Researcher: Which surface of the target does the binder cover? The target is the ankyrin repeat domain-containing protein from Streptomyces, and the binder is a nanobody. Both are numbered sequentially along the chains shown here, not by an antibody scheme.
Target sequence: MDGGADIHQERNGLTLLHHAIDVEIDGHEQSGEPLHVDVTAYLLARGADPRRRSGGGTGISAEHMALMRGHWLATCLVEEWVRTHTEGEGCL
Starting binder: QVQLQESGGGLVQAGGSLRLSCAASGSISSINYMGWYRQAPGKEREQVAGIARNGLPLYADSVKGRFTISRDNDTVYLQMNSLKPEDTAVYYCAAESFDYYYGGRLYSYWGQGTQVTVSS

Predicted starting complex, target first:
């Protein structure tokens, strides 16, 4: 993810944010390494929208994927992102 | 390829408790997430509670503190306490799998539903 690429570009039908969430939780599950959220946090800071659905709108959002995969750090971070970007709407 | 069997619904007085169960069978190794949805007459189906494979739960605001979801392998349970007439609905078990490696597809599987009726 360089400064010239579209932050919402898709590889294999998924955005960078989807890939970050997958790598973070998959690494934790497969290797037992502590769960981290640094790549997800970086992408959110660069303007990635976790509510954006993959596949041109037919897929799931990164928000949904974080919940499905049980990525508790990304879930908490995205909940805060949503709260600060959608006043008056409830979280889950 | 995935079959879901719900049980535990029924009629209960307000303030009472019920425990729903949902057992998954079939091609279950790919299931990432299981949970419960409900649909009251004339309303849209809404999420009640869910749980990821690693045990992370979520709850709708309307049921927090009253309902508890848990998972034992491929069976998910919903303990419903302090039931209110507003909880009356058909409760559906759902399972979701996400195929990251083959285009990021979401697969959803649904049970037949079980009626929960809370009388006042």

Modeller: It covers a mixed patch of helix and loop. The target's helices supply His19, Asp22, His64, Met65, Leu67, Met68, Arg69, Trp72 and Thr75. Its loops supply Asn12, Gly13, Leu14, Ser54, Gly55, Gly59, Ile60, Gly70 and His71. So there is a greasy centre, rich in methionine, with charged and polar groups around it and exposed backbone at the glycines. Nothing here comes from a binding measurement: the structures and the effects are all computed. The starting binder is the first parent, and the model does not place it reliably on this surface.

Researcher: Take p.Leu56Ser/p.Phe98Leu/p.Gly103Tyr, one substitution in CDR2 and two in CDR3. Does this variant reduce binding to the target?

Modeller: In the parent, none of the three residues has a contact I can trust. Yes, predicted binding is reduced, and the parent stays. The variant has no dependable placement either, so the contacts cannot explain the loss or divide it among the three.

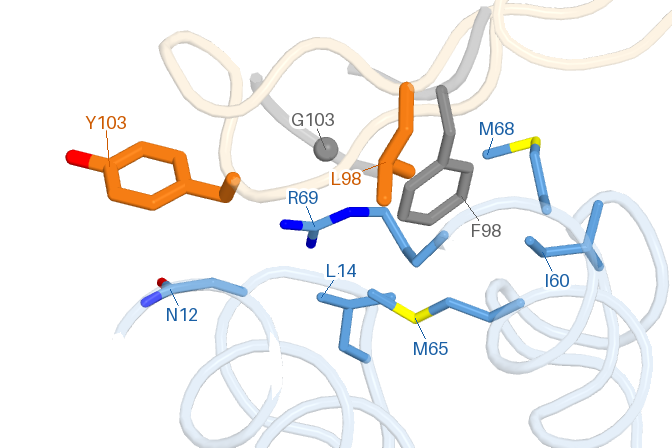
Close-up of p.Phe98Leu/p.Gly103Tyr near target residues Asn12, Leu14, Ile60, Met65, Met68 and Arg69, with the old side chains gray, the new ones orange and the target's residues blue. In every panel, a dashed line is a polar contact in that particular model; some don't hold up in repeat predictions, and the text doesn't count them.

Researcher: Could I trouble you to assess whether p.Tyr33Phe/p.Ala52Met/p.Ser97Lys, with one substitution in each CDR, turns this binder into a better or a worse binder?

Modeller: The old residues again have no reliable contacts. A worse binder, by prediction, so the parent is unchanged. The new side chains have no trustworthy position, and the cause stays open.

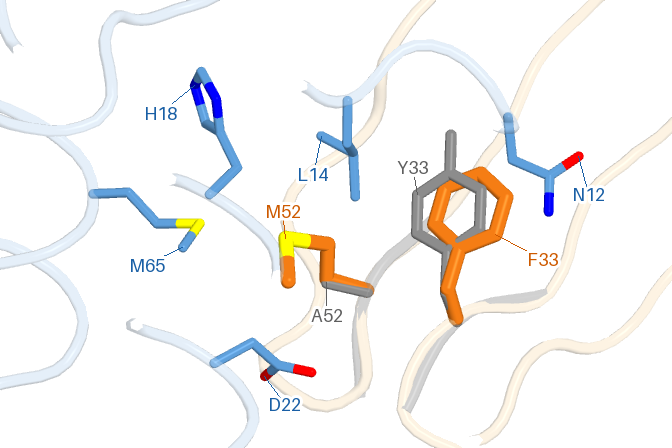
Close-up of p.Tyr33Phe/p.Ala52Met, the old binder laid onto the new pose, with target residues Asn12, Leu14, His18, Asp22 and Met65.

Researcher: What's the binding verdict on p.Phe98Tyr, a single substitution in CDR3?

Modeller: Phe98 has no dependable contacts in the parent. Favorable: stronger binding is predicted, and this variant becomes the parent. Now the complex has a usable pose. Tyr98 lies against the target's Ile60, Met65, Met68 and Arg69, and hydrogen-bonds to Arg69. The likely reason is that tyrosine keeps the aromatic ring and adds a hydroxyl, which phenylalanine lacks.

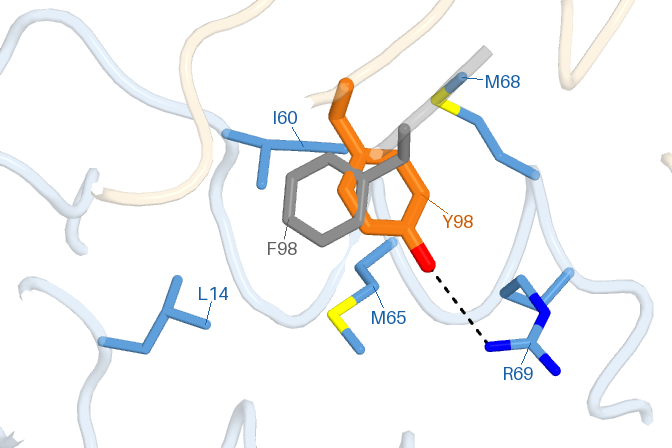
Close-up of p.Phe98Tyr with target residues Leu14, Ile60, Met65, Met68 and Arg69.

Researcher: Suppose p.Ser97Tyr, next door in CDR3, were present. Would this binder become a poorer binder of the target?

Modeller: Ser97 only grazes the target's Met68. Yes, a much poorer one, according to the model, and the parent stays. The confident pose disappears. So slight a contact does not explain so large a loss.

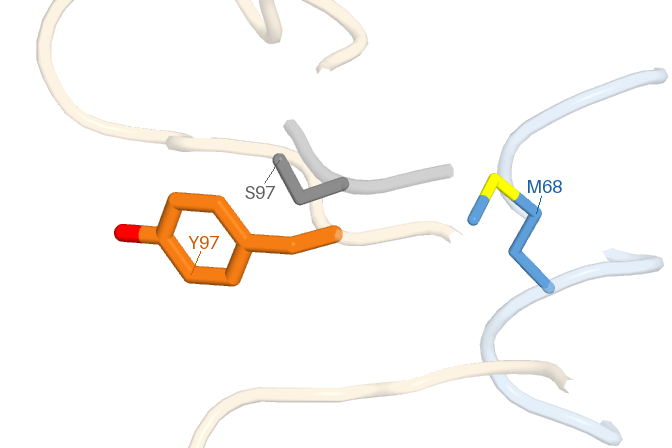
Close-up of p.Ser97Tyr with target residue Met68.

Researcher: Does p.Tyr98Leu reduce binding to the target?

Modeller: Tyr98 covers Ile60, Met65, Met68 and Arg69 and hydrogen-bonds to Arg69. Yes, predicted binding falls sharply, so the parent is kept. No reliable placement survives. Leucine is greasy but has neither ring nor hydroxyl, which probably leaves it unable to replace tyrosine here.

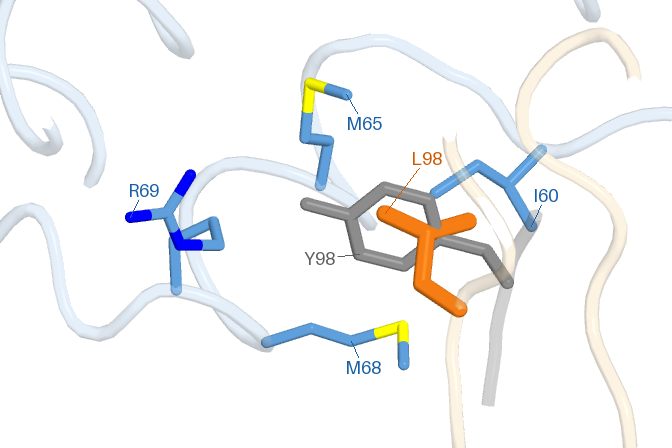
Close-up of p.Tyr98Leu with target residues Ile60, Met65, Met68 and Arg69.

Researcher: Could I trouble you to assess whether p.Asn54Gly, in CDR2, makes for a better or a worse binder?

Modeller: The side chain of Asn54 hydrogen-bonds to the target's backbone at Arg69 and Gly70, and it also rests against Gly70. A far worse binder, the model predicts, and the parent stands. The pose is no longer dependable. Glycine has no side chain to make those hydrogen bonds, which is the likely reason.

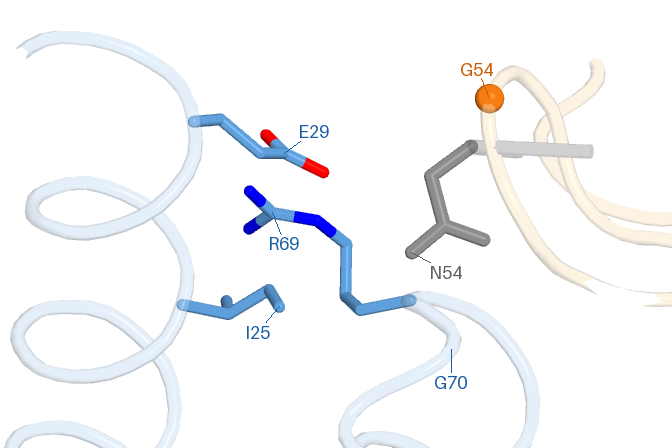
Close-up of p.Asn54Gly, the variant laid onto the earlier design's pose, with target residues Ile25, Glu29, Arg69 and Gly70.

Researcher: And the binding verdict on p.Asn54Gln, which keeps the amide?

Modeller: The starting contacts are the same: hydrogen bonds to the backbone of Arg69 and Gly70, and packing against Gly70. Unfavorable: much weaker binding is predicted, with no change of parent. Again the model finds no pose to rely on. Glutamine has the same chemical group on a longer side chain, so length probably matters as well as polarity.

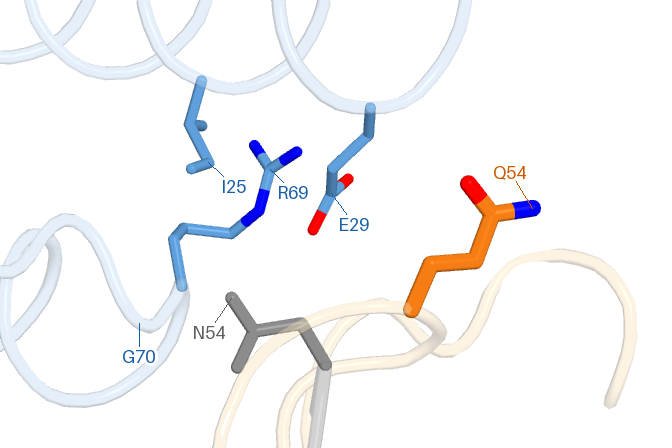
Close-up of p.Asn54Gln with target residues Ile25, Glu29, Arg69 and Gly70.

Researcher: Suppose p.Asn54Gly/p.Ser97Glu/p.Tyr98Phe were present. Would this binder become a poorer binder of the target?

Modeller: Three contacts are at stake: Asn54 with the backbone of Arg69 and Gly70, Ser97 with its light touch on Met68, and Tyr98 with Ile60, Met65, Met68 and Arg69. Yes, a far poorer one in the prediction, and the parent remains. The pose is lost. p.Asn54Gly alone already costs about this much, so what the other two add cannot be told.

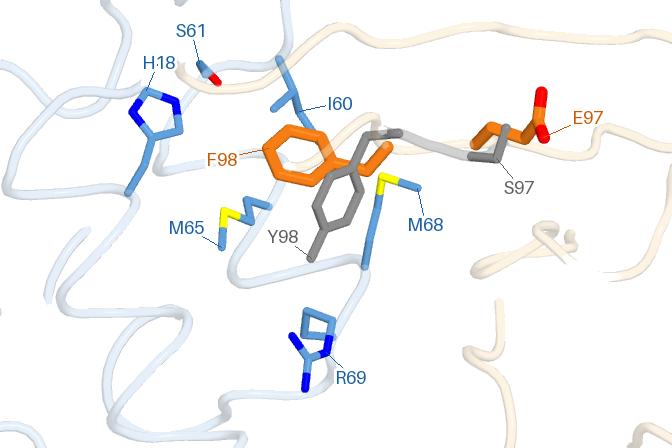
Close-up of p.Ser97Glu/p.Tyr98Phe, the variant laid onto the earlier design's pose, with target residues His18, Ile60, Ser61, Met65, Met68 and Arg69.

Researcher: Next is p.Leu58Asn/p.Ser97Tyr/p.Gly104Ala, one substitution in CDR2 and two in CDR3. Does it reduce binding to the target?

Modeller: Leu58 sits against the target's Leu67, Ser97 grazes Met68, and Gly104 shares a backbone-to-backbone hydrogen bond with Ile60. No, predicted binding increases, and this variant is the new parent. Asn58 still meets Leu67, and Tyr97 still only brushes Met68. Ala104 keeps the backbone bond and now packs against Ile60, as does the binder's Leu106. Alanine's small nonpolar side chain may help at Ile60, but the three substitutions arrive together and none can claim the gain.

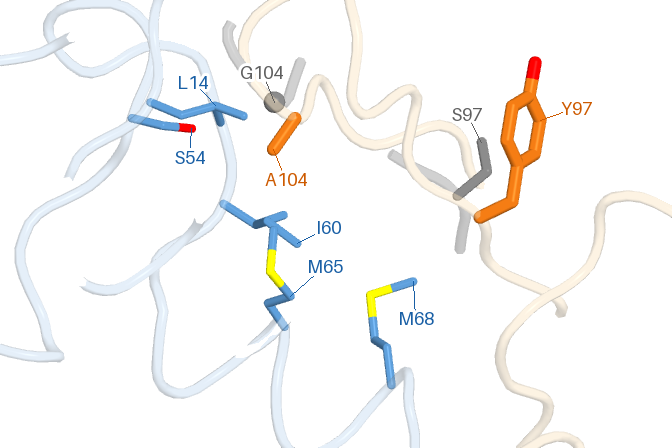
Close-up of p.Ser97Tyr/p.Gly104Ala with target residues Leu14, Ser54, Ile60, Met65 and Met68.

Researcher: Could I trouble you to assess whether p.Tyr97Ile turns the new parent into a better or a worse binder?

Modeller: Tyr97 has only a faint contact with Met68. A worse binder, as predicted, so the parent holds its place. Ile97 makes the same faint contact, which leaves the drop unexplained.

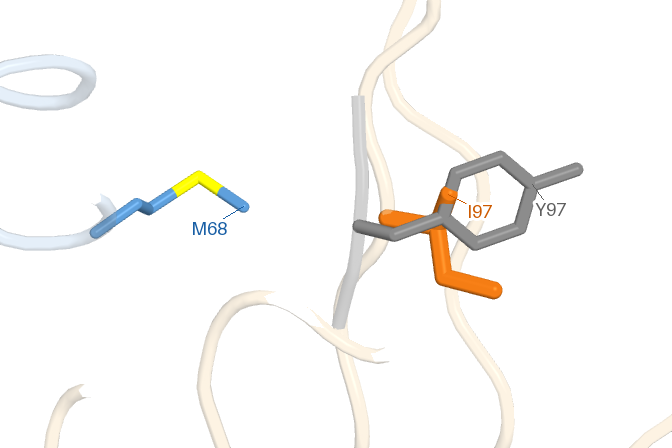
Close-up of p.Tyr97Ile with target residue Met68.

Researcher: What's the binding verdict on p.Asn32Asp, in CDR1?

Modeller: Asn32 packs against the target's Met68. Indifferent: no real change is predicted, and the parent is retained. Asp32 touches Met68 more lightly, while the binder's Tyr100 gains a hydrogen bond to the target's Asp22. The loss and the gain may roughly cancel.

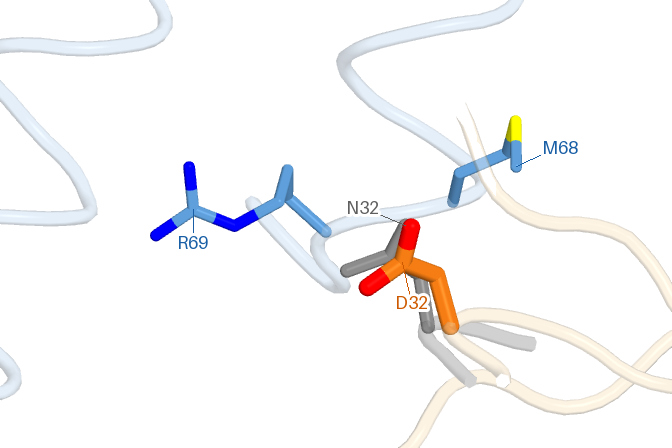
Close-up of p.Asn32Asp with target residues Met68 and Arg69.

Researcher: Suppose p.Leu106Ile, in CDR3, were present. Would this binder become a poorer binder of the target?

Modeller: Leu106 packs against Ile60, His64 and Met68. Yes, a poorer one by prediction, and the parent is unchanged. Ile106 keeps Ile60 but loses His64 and Met68. The two side chains are equally greasy, so their different shape is the likelier cause.

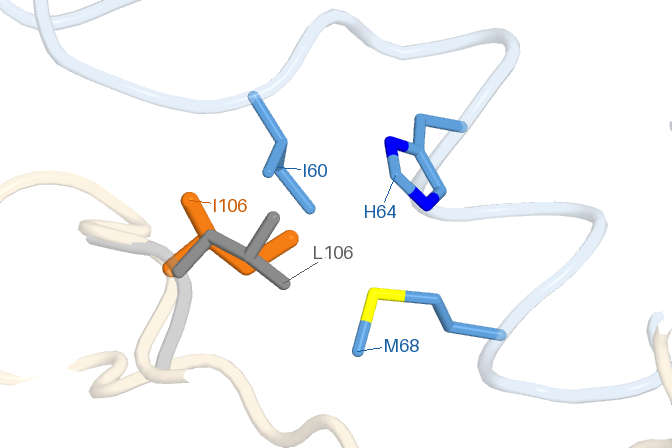
Close-up of p.Leu106Ile with target residues Ile60, His64 and Met68.

Researcher: Does p.Ala104Ile reduce binding to the target?

Modeller: Ala104 shares the backbone hydrogen bond with Ile60 and packs against it. Yes, the model predicts a large reduction, and the parent stays. Ile104 reaches more of the target, namely Leu14, His18, Ile60 and Met65, but the backbone bond is gone. Elsewhere, Tyr98 loses Ile60, and Tyr100 exchanges its hydrogen bond to His19 for one to Asp22. Tyr102 gains Gly55. The bulkier side chain probably disturbs its neighbours more than its own contacts repay.

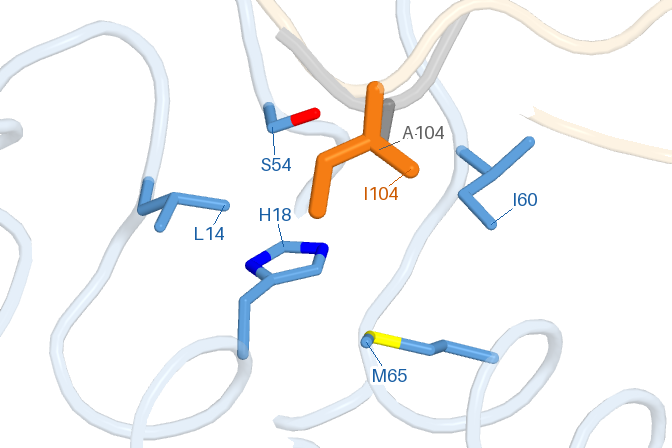
Close-up of p.Ala104Ile with target residues Leu14, His18, Ser54, Ile60 and Met65.

Researcher: Could I trouble you to assess whether p.Leu56Val/p.Tyr98Val/p.Gly103Gln gives a better or a worse binder?

Modeller: Leu56 packs against the target's Gly70 and Trp72. Tyr98 has its usual contacts with Ile60, Met65, Met68 and Arg69, and the backbone of Gly103 hydrogen-bonds to Ser54. A worse binder is predicted, so the parent remains. Val56 keeps both contacts, Val98 keeps only Met68, and Gln103 trades Ser54 for packing on Gly13. Asn54 gains a hydrogen bond to Glu29 and one to the backbone of Arg69, but Tyr100 loses His19 and Asp22, and Ala104 loses its packing on Ile60. The small Val98, lacking ring and hydroxyl, may account for part of the loss, though no share can be assigned.

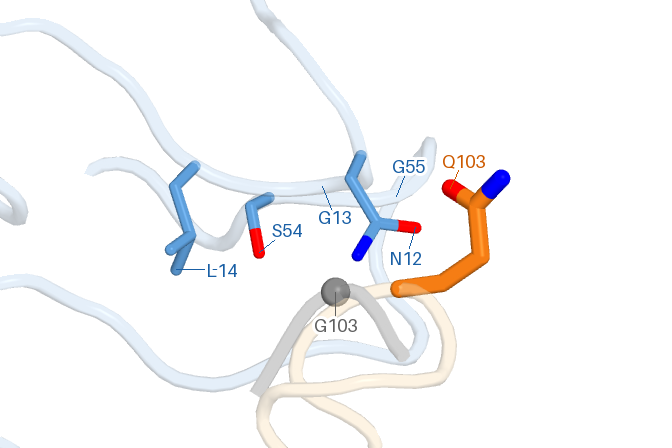
Close-up of p.Gly103Gln with target residues Asn12, Gly13, Leu14, Ser54 and Gly55.

Researcher: What's the binding verdict on p.Asn58Ile/p.Glu96Tyr/p.Ala104Ile?

Modeller: Asn58 packs against Leu67, Glu96 hydrogen-bonds to His64, and Ala104 holds Ile60 through backbone and side chain. Unfavorable: far weaker binding is predicted, and the parent is kept. No trustworthy contacts remain. p.Ala104Ile alone is already heavily damaging, so the parts played by Ile58 and Tyr96 stay unknown.

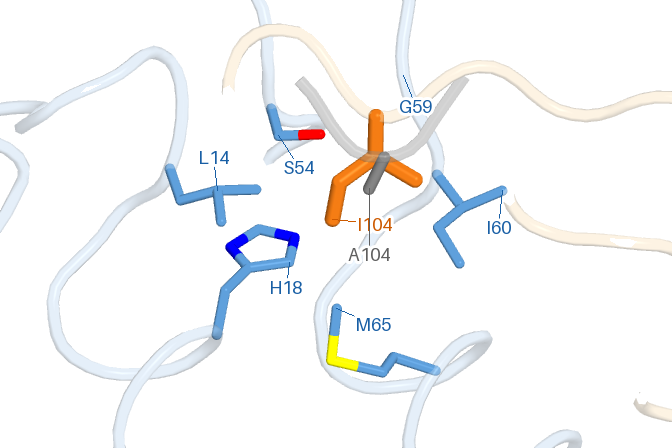
Close-up of p.Ala104Ile, the variant laid onto the earlier design's pose, with target residues Leu14, His18, Ser54, Gly59, Ile60 and Met65.

Researcher: Suppose p.Tyr98Glu were present, setting an acid near Arg69. Would this binder become a poorer binder of the target?

Modeller: Tyr98 packs against Ile60, Met65, Met68 and Arg69, with its hydrogen bond to Arg69. Yes, a much poorer one, the model predicts, and the parent stands. Glu98 does form a salt bridge with Arg69, but the packing is lost. So are Tyr100's hydrogen bond to His19 and Leu106's contact with His64. A charge suits Arg69, but probably cannot replace an aromatic ring beside isoleucine and two methionines.

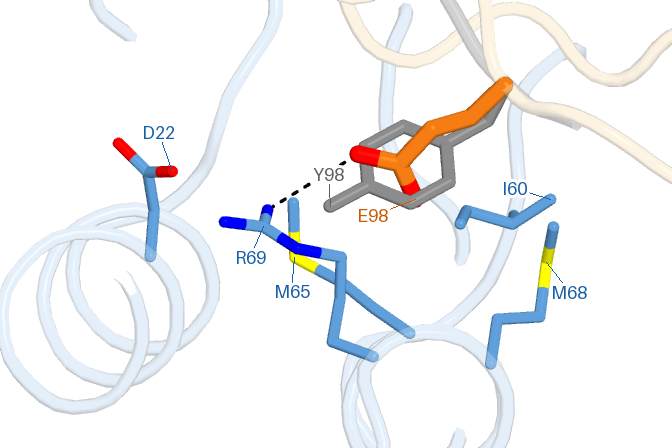
Close-up of p.Tyr98Glu with target residues Asp22, Ile60, Met65, Met68 and Arg69.

Researcher: Does p.Ala52Gln, in CDR2, reduce binding to the target?

Modeller: Ala52 lightly touches Leu67, Met68, Arg69 and Gly70. Yes, predicted binding drops steeply, with no change of parent. The pose is no longer reliable. Glutamine is much larger than alanine, and this spot probably has little room for it.

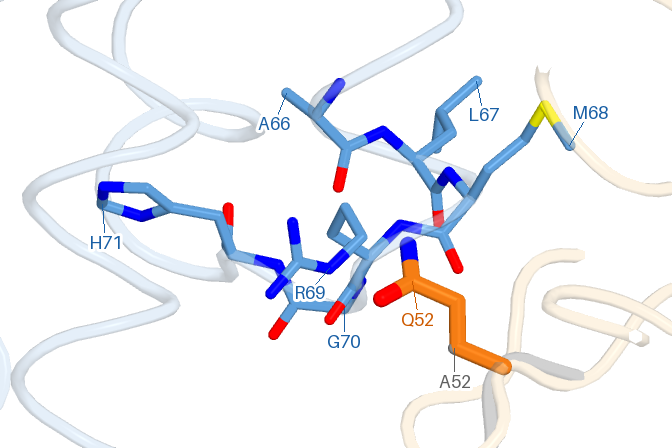
Close-up of p.Ala52Gln, the variant laid onto the earlier design's pose, with target residues Ala66, Leu67, Met68, Arg69, Gly70 and His71.

Researcher: Could I trouble you to assess whether p.Tyr97Ser, which restores the original serine, makes a better or a worse binder?

Modeller: Tyr97 still does no more than brush Met68. Neither; it stays comparable in the prediction, and the parent is retained. Ser97 brushes Met68 in the same way, which fits the lack of change.

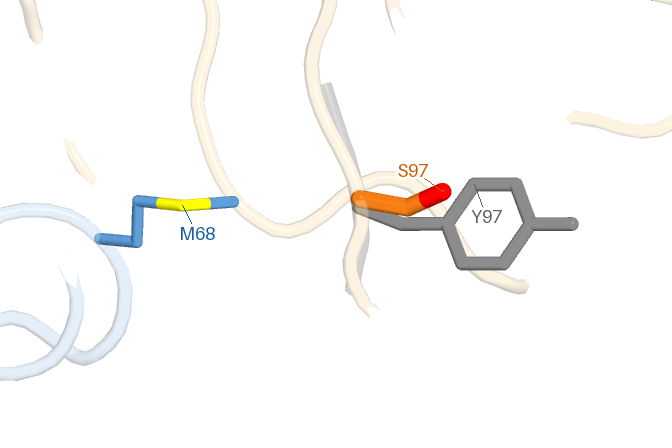
Close-up of p.Tyr97Ser with target residue Met68.

Researcher: What's the binding verdict on p.Asn32Leu, in CDR1?

Modeller: Asn32 packs against Met68. Favorable: stronger binding is predicted, and the variant becomes the parent. Leu32 packs against both Met68 and Arg69. A nonpolar side chain probably suits Met68 better than a polar amide does.

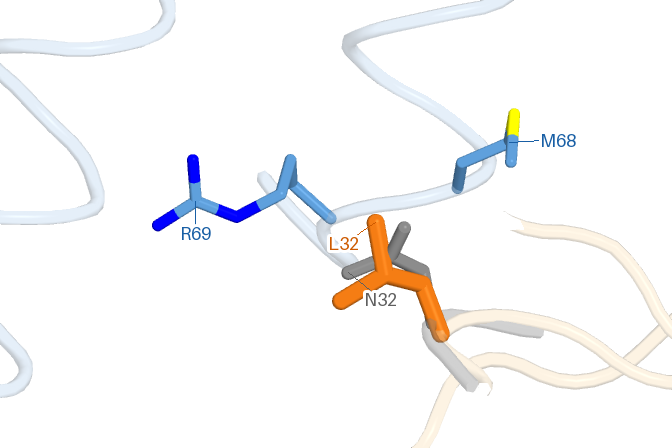
Close-up of p.Asn32Leu with target residues Met68 and Arg69.

Researcher: Which binder is the best overall, and how does it compare with the start?

Modeller: That last variant. It carries p.Asn32Leu/p.Leu58Asn/p.Ser97Tyr/p.Phe98Tyr/p.Gly104Ala relative to the start and is predicted to bind far better, through an interface the model holds with moderate confidence.
Final binder: QVQLQESGGGLVQAGGSLRLSCAASGSISSILYMGWYRQAPGKEREQVAGIARNGLPNYADSVKGRFTISRDNDTVYLQMNSLKPEDTAVYYCAAEYYDYYYGARLYSYWGQGTQVTVSS

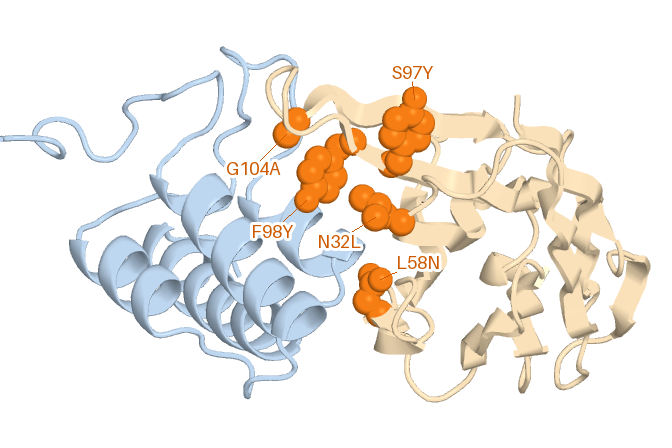
The whole final complex, with the target pale blue, the binder pale orange, and the side chains that differ from the start shown as orange spheres.

Researcher: What, then, does this target want from a binder?

Modeller: The predictions favor a tyrosine at 98 above all, its ring against Ile60, Met65 and Met68 and its hydrogen bond on Arg69. Leucine and glutamate each fail there alone; valine and phenylalanine appear only in losing combinations. At 54 they favor asparagine, whose side chain reaches the target's backbone around Gly70. Glycine is too little and glutamine apparently too long.

Around Ile60, they favor a small residue at 104 and leucine at 106. Isoleucine does worse at either. Alanine at 104 looks good, but it arrives with two other substitutions, so its advantage over glycine is unproven. At 32, leucine beats asparagine over Met68, and aspartate merely matches asparagine. At 52, alanine looks best left small: glutamine fails alone, and methionine appears only in a losing trio.

Position 97 depends on its surroundings. Tyrosine is harmful alone in the earlier parent, yet equals serine in the later one, where isoleucine is worse.

Other contacts are worth keeping, on thinner evidence. Tyr33 packs on Leu67 and Met68, Leu56 on Gly70 and Trp72, and Asn58 on Leu67. Glu96 bonds to His64, Tyr100 bonds to His19 and packs on Leu14 and Asp22, and the backbone of Gly103 bonds to Ser54. Tyr100 is never changed, and the others change only in combinations.

What to avoid, on these predictions, is giving up the ring at 98 for charge alone, lengthening the side chain at 54, or adding bulk at 52 or 104.